Side-chain choices in a minibinder for RcnR

The site on the transcriptional repressor RcnR poses a problem of mixed chemistry. Its helices present leucines, isoleucines and a tyrosine among acidic and basic side chains, so a binder has to cover nonpolar surface while accommodating charges of both signs.

Target sequence: MSHTIRDKQKLKARASKIQGQVVALKKMLDEPHECAAVLQQIAAIRGAVNGLMREVIKGHLTEHIVHQGDELKREEDLDVVLKVLDSYIK

Starting design, a minibinder of 91 residues: SEEERERQAQYFKQVAKQLLAVVLRRVEKSKAPAKKSERAVKEAIDFFDDVVKMAEAGKSPEEIFAVADDFKADQADFMTDEEFYDVIRNV

Here is the predicted structure of the unmutated complex.
């Protein structure tokens, strides 16, 4: 999987935002909080992780389905991605 | 009811996943120009994400099917009407 320097920086920025959200969650758990606020933070983290996954999948499929010449490798990569998506929609 | 809303949301998420798979498998086997293939992949993933978000937000079936119909039209080179409706009927 090959990405431009800009693409890698965008993915790392998304990961950094997720890291900040996890840090915020830990702080919420250290103090009395409403259960709803914790659940909302967890849902936000899940959404951000799903967004990161979508961007990685777009880059991967573009590189391996559009630019990969080996049909068997293209089929194998696609099958892996489709399997990963099953977890995403649960 | 809440169970019906959850069942409906899961139906549309599965529809989105299977329609995405139809397009991606066709693009994978296609000899279409790389630019066209890249656009189709990006649009298919964006469609999948849109439907998942709409389903989780509880959008009406009418709203979601309208997006799916636009997707069918946009992806006519990579998905037939028969394939589209087979997914709709069999999920």
């Amino acid at each position: 999987m090959s990405h431009t320097i800009r693409d890698k920086q965008k993915l790392k920025a998304r990961a950094s935002k997720i890291q900040g959200q996890v840090v915020a969650l830990k702080k919420m758990l250290d103090e009395p909080h409403e259960c709803a606020a914790v659940l909302q933070q967890i849902a936000a983290i899940r959404g951000a992780v799903n967004g990161l996954m979508r961007e990685v999948i777009k880059g991967h499929l573009t590189e391996h389905i559009v630019h990969q010449g080996d049909e068997l490798k293209r089929e194998e990569d696609l099958d892996v991605v489709l399997k990963v998506l099953d977890s995403y929609i649960k | 009811s809440e169970e019906e809303r959850e069942r409906q949301a899961q139906y549309f998420k599965q529809v989105a996943k299977q329609l995405l798979a139809v397009v991606l498998r066709r693009v994978e086997k296609s000899k279409a120009p790389a630019k066209k293939s890249e656009r189709a992949v990006k649009e298919a993933i964006d469609f999948f994400d849109d439907v998942v978000k709409m389903a989780e937000a509880g959008k009406s079936p009418e709203e979601i099917f309208a997006v799916a119909d636009d997707f069918k039209a946009d992806q006519a080179d990579f998905m037939t009407d028969e394939e589209f409706y087979d997914v709709i009927r069999n999920v």

The binder meets the site with its first and second helices. Each substitution is made in the working design, meaning the best so far, and is compared with it. All structures and binding effects here are computed predictions, not measurements.

Design 1. If the binder takes on E38→Q, its engagement with the target will likely be preserved. On helix 2, E38 lies against target T62 and V66, whereas glutamine keeps only V66. Binder V41 and I45 also lose some packing, and binder D49 loses its hydrogen bond to target Y88. The charge at 38 seems dispensable, but the start remains the working design.

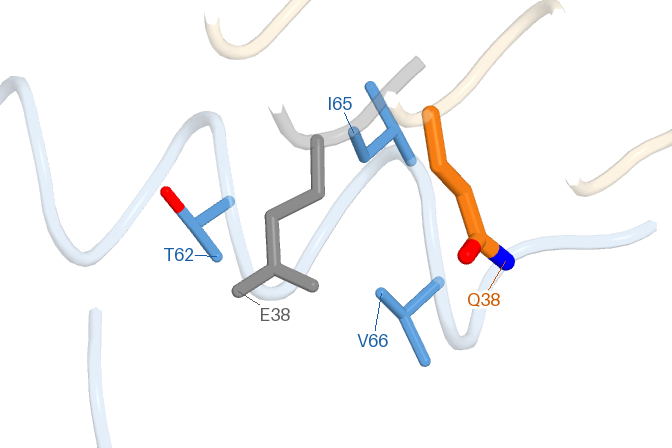
E38→Q, with the old side chain in gray, the new one in orange, and target T62, I65 and V66 in blue. Each close-up shows one of several predicted models, with close polar atoms joined by dashes; the text counts only contacts that most of the models share.

Design 2. In the prediction, L20→Y renders the binder far less sticky toward the target. L20, on helix 1, only grazes target L85. The tyrosine variant cannot be placed reliably on the target, so its contacts offer no explanation. A bulky ring with a hydroxyl may simply not fit here, and leucine stays.

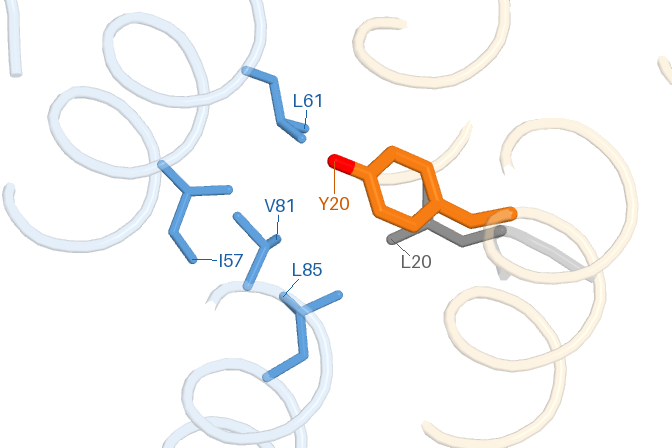
L20→Y with target I57, L61, V81 and L85.

Design 3. The short version for E28→W: likely no change. E28, on helix 1, makes a salt bridge and a backbone hydrogen bond with target R74, but sits near the like charges of target E71 and E75. Tryptophan instead rests against target I65, R74 and E75. It plausibly exchanges mixed electrostatics for packing of similar worth, and it is not kept.

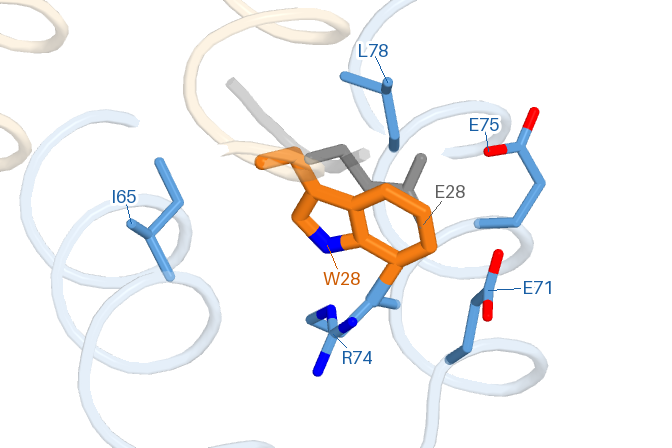
E28→W with target I65, E71, R74, E75 and L78.

Design 4. The I45→M variant probably binds the target about equally well. From helix 2, both side chains reach target I57, K58 and L61, so the flexible methionine appears to do the same nonpolar job. Nearby, binder D46 loses its salt bridge to target K58, while binder K53 is no longer close to the like charge of target R54. Isoleucine is retained.

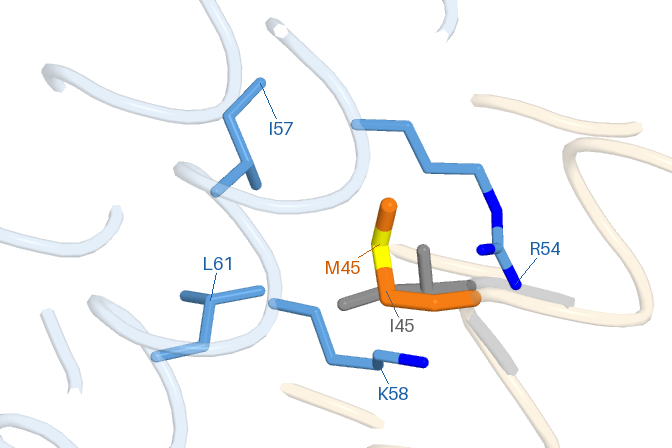
I45→M with target R54, I57, K58 and L61.

Design 5. The interaction made by the E38→H variant is predicted to keep the strength of the working design. Histidine leaves target T62, holds V66, and hydrogen-bonds to the target backbone at G69 and D70. Meanwhile, binder R25 and E28 lose their salt bridges to target D79 and R74. These changes may cancel, and the substitution is set aside.

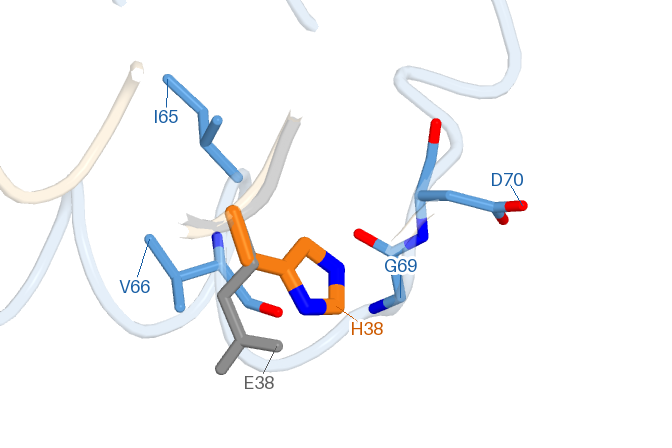
E38→H, with the old binder laid onto the new pose, beside target I65, V66, G69 and D70.

Design 6. With E38→S, the binder's engagement will likely be preserved. Serine touches target V66 but not T62. Binder K17 and V41 gain packing on target L85 and V66, while salt bridges from binder R25, E28 and K29 drop away. Position 38 thus appears tolerant of varied polar side chains, and glutamate remains.

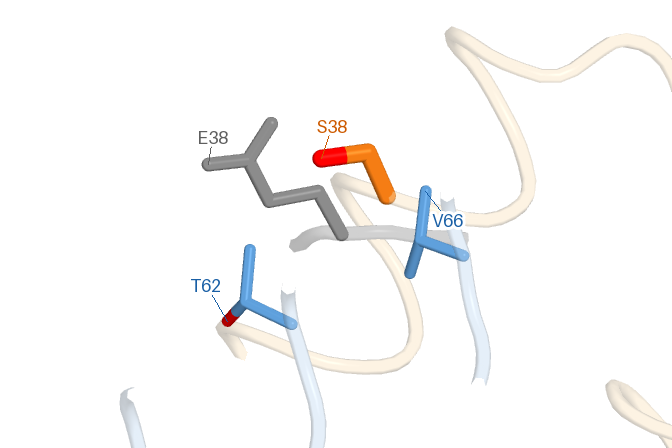
E38→S with target T62 and V66.

Design 7. As modelled, R25→K renders the binder no more or less sticky. R25, on helix 1, leans on target L78 and pairs with target D79. The shorter lysine keeps the packing but not the salt bridge, suggesting that this ion pair contributes little, as is common where water competes for the charges. The working design is unchanged.

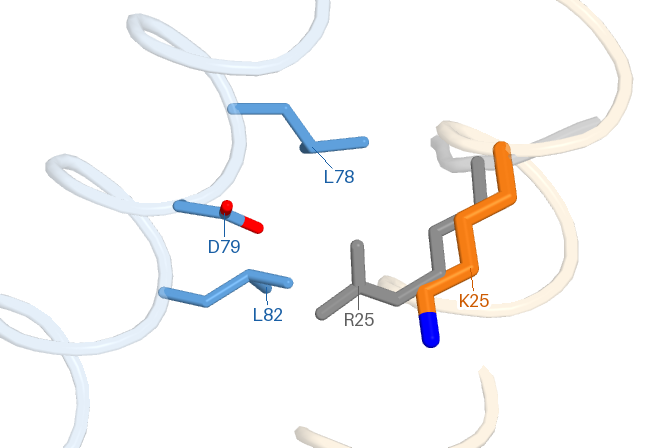
R25→K with target L78, D79 and L82.

Design 8. The short version for R25→W: binding likely stays the same. Tryptophan gives up the salt bridge and spreads across target E75, L78, D79 and L82, while the backbone hydrogen bond between binder E28 and target R74 disappears. Part of the newly covered surface is acidic, which may offset the broader packing. Arginine stays.

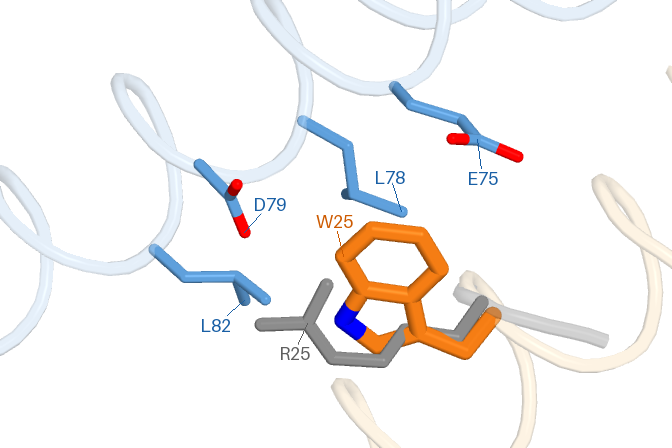
R25→W with target E75, L78, D79 and L82.

Design 9. The K13→Y variant probably binds the target worse. K13, on helix 1, lies against target I89, a reminder that lysine has a hydrocarbon stem as well as a charge. No dependable arrangement of the complex emerges with tyrosine, so the cause of the loss is unclear. Lysine is retained.

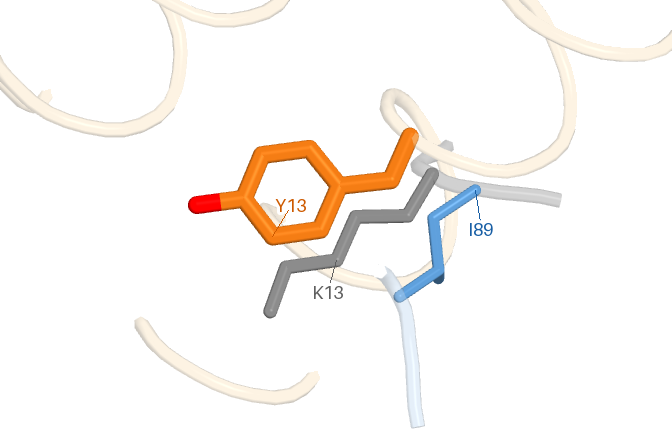
K13→Y with target I89.

Design 10. The interaction made by the I45→V variant gains predicted strength over the working design. Valine, one carbon smaller, keeps target I57 and K58 but no longer reaches L61. Over on helix 1, binder K17 gains contact with target L82, and binder E28 with target I65. A smaller nonpolar residue may let the helices settle more comfortably on the site. V45 is carried forward.

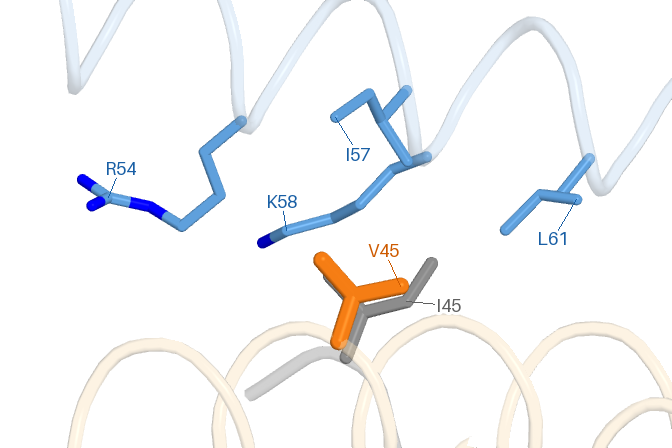
I45→V with target R54, I57, K58 and L61.

Design 11. If the binder takes on A21→W, its engagement will likely be impaired. A21, on helix 1, sits against target L82. Tryptophan adds target L78, but binder R25 loses that residue and switches its salt bridge from target D79 to E75, while binder K17 loses target L82. The large ring seems to displace its own neighbours, and alanine stays.

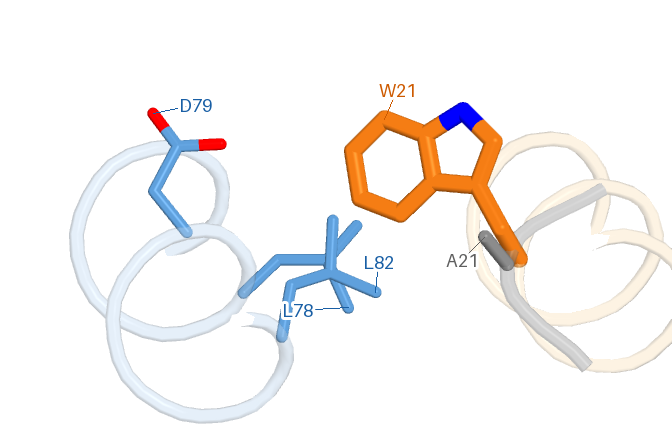
A21→W with target L78, D79 and L82.

Design 12. By computation, Q14→I leaves the binder about as sticky as before. Both glutamine and isoleucine only brush target I89 from this spot on helix 1. Extra hydrophobicity presumably earns little when there is so little surface within reach, and the substitution is not adopted.

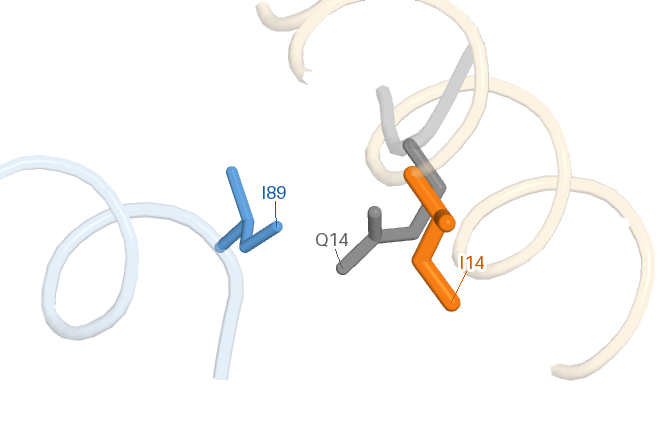
Q14→I with target I89.

Design 13. The short version for S37→K: likely better binding. On helix 2, serine and lysine both contact target V66, and no new salt bridge appears. The contacts therefore do not explain the gain, although lysine's longer stem or greater preference for helices could contribute. K37 joins V45 in the working design.

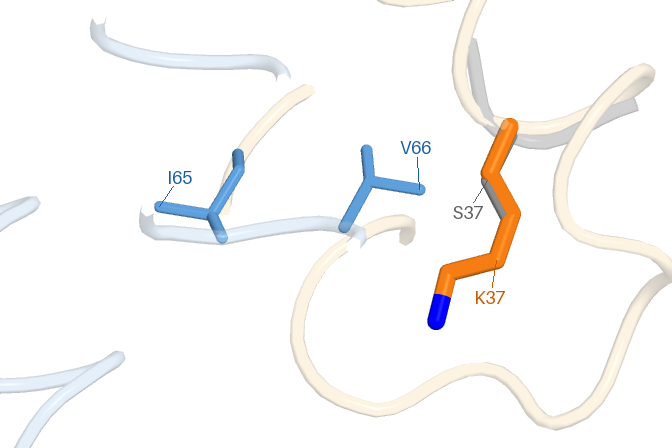
S37→K with target I65 and V66.

Design 14. The A21→S variant binds about equally well, probably. Serine keeps alanine's contact with target L82. Taken together with the tryptophan result, this suggests that small size matters more at position 21 than strictly nonpolar character. Alanine remains.

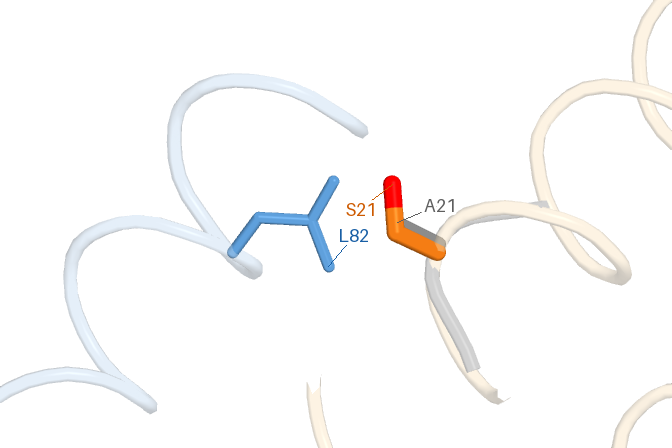
A21→S with target L82.

Design 15. The interaction made by the D49→F variant is predicted to gain greatly in strength over the working design. D49, on helix 2, forms a salt bridge with target R54 and a hydrogen bond with target Y88. Phenylalanine lies against both and also reaches target M53 and I57. Binder D50 now pairs with target R54, and binder K53 no longer sits near that positive charge. The likely reading is that this largely nonpolar patch suits a ring better than a carboxylate, particularly when a neighbour can take over the ion pair. F49 is carried forward.

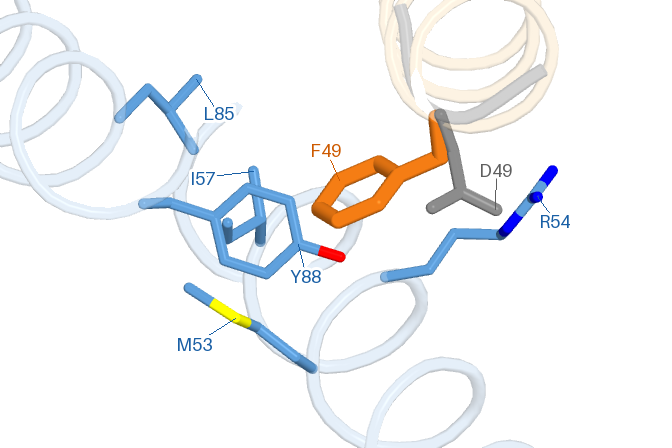
D49→F with target M53, R54, I57, L85 and Y88.

Design 16. If the binder takes on V45→Q, its engagement will likely be severely impaired. Glutamine keeps target K58 and reaches L61 but abandons I57. Binder F49 also loses target M53, and binder K42 loses target K58, and new contacts from binder K13 and E38 apparently do not compensate. Since the similarly long methionine is tolerated in design 4, a polar amide in nonpolar surroundings is a likelier cause than length alone. Valine stays.

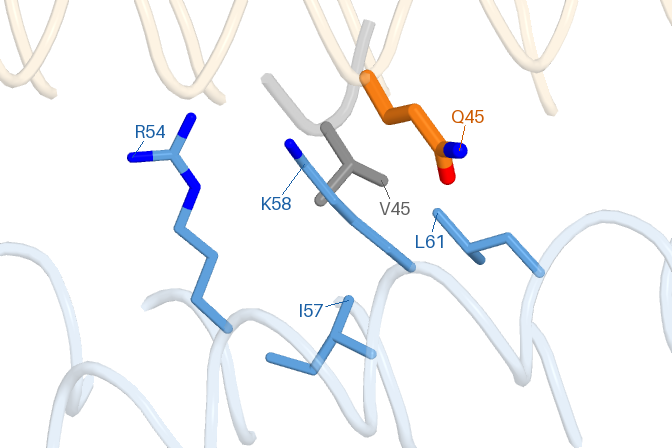
V45→Q with target R54, I57, K58 and L61.

Design 17. In the model, Q10→F makes the binder neither more nor less sticky. Q10, on helix 1, hydrogen-bonds to the backbone of target I89, whereas phenylalanine finds no lasting contact. Binder K13 picks up a hydrogen bond to that same backbone, which may cover the loss. Glutamine is retained.

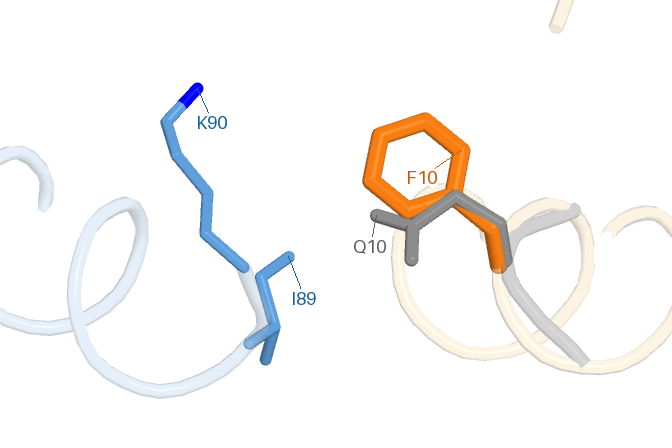
Q10→F with target I89 and K90.

The best design overall is design 15, which combines I45→V, S37→K and D49→F. It is predicted to bind far better than the start, and its interface is modelled with confidence.

Final sequence: SEEERERQAQYFKQVAKQLLAVVLRRVEKSKAPAKKKERAVKEAVDFFFDVVKMAEAGKSPEEIFAVADDFKADQADFMTDEEFYDVIRNV

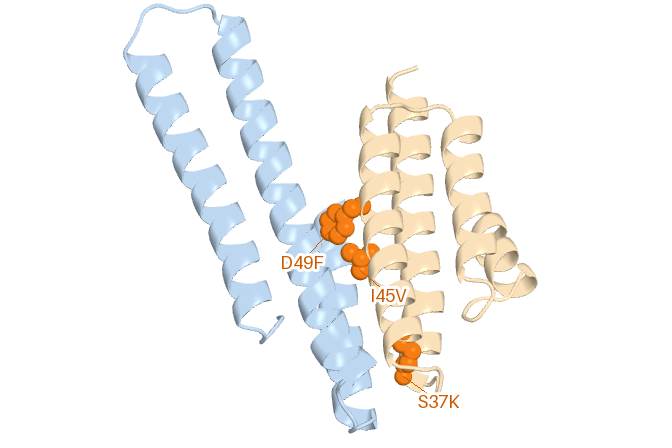
The whole final complex, with the target in pale blue, the binder in pale orange, and the substituted side chains K37, V45 and F49 as orange spheres.

The predictions favor a binder that covers this target's nonpolar surface with side chains of carefully matched size. On helix 2, that means an aromatic ring at 49 against target M53, R54, I57 and Y88, a small nonpolar residue at 45 against target I57 and K58, and lysine at 37 beside target V66. On helix 1, they favor a small residue at 21 facing target L82, with leucine kept at 20 and lysine at 13. Binder L24, V41 and F48 supply further packing, and binder K17, D46 and D50 pair with target charges, although no substitution tests these directly.

Binder positions 10, 14, 25, 28 and 38 accept the alternatives tried with little predicted effect, so an added contact or a lost salt bridge is a poor guide by itself. The choices to avoid, according to the predictions, are a polar amide at 45, a bulky ring at 21, and tyrosine at 13 or 20.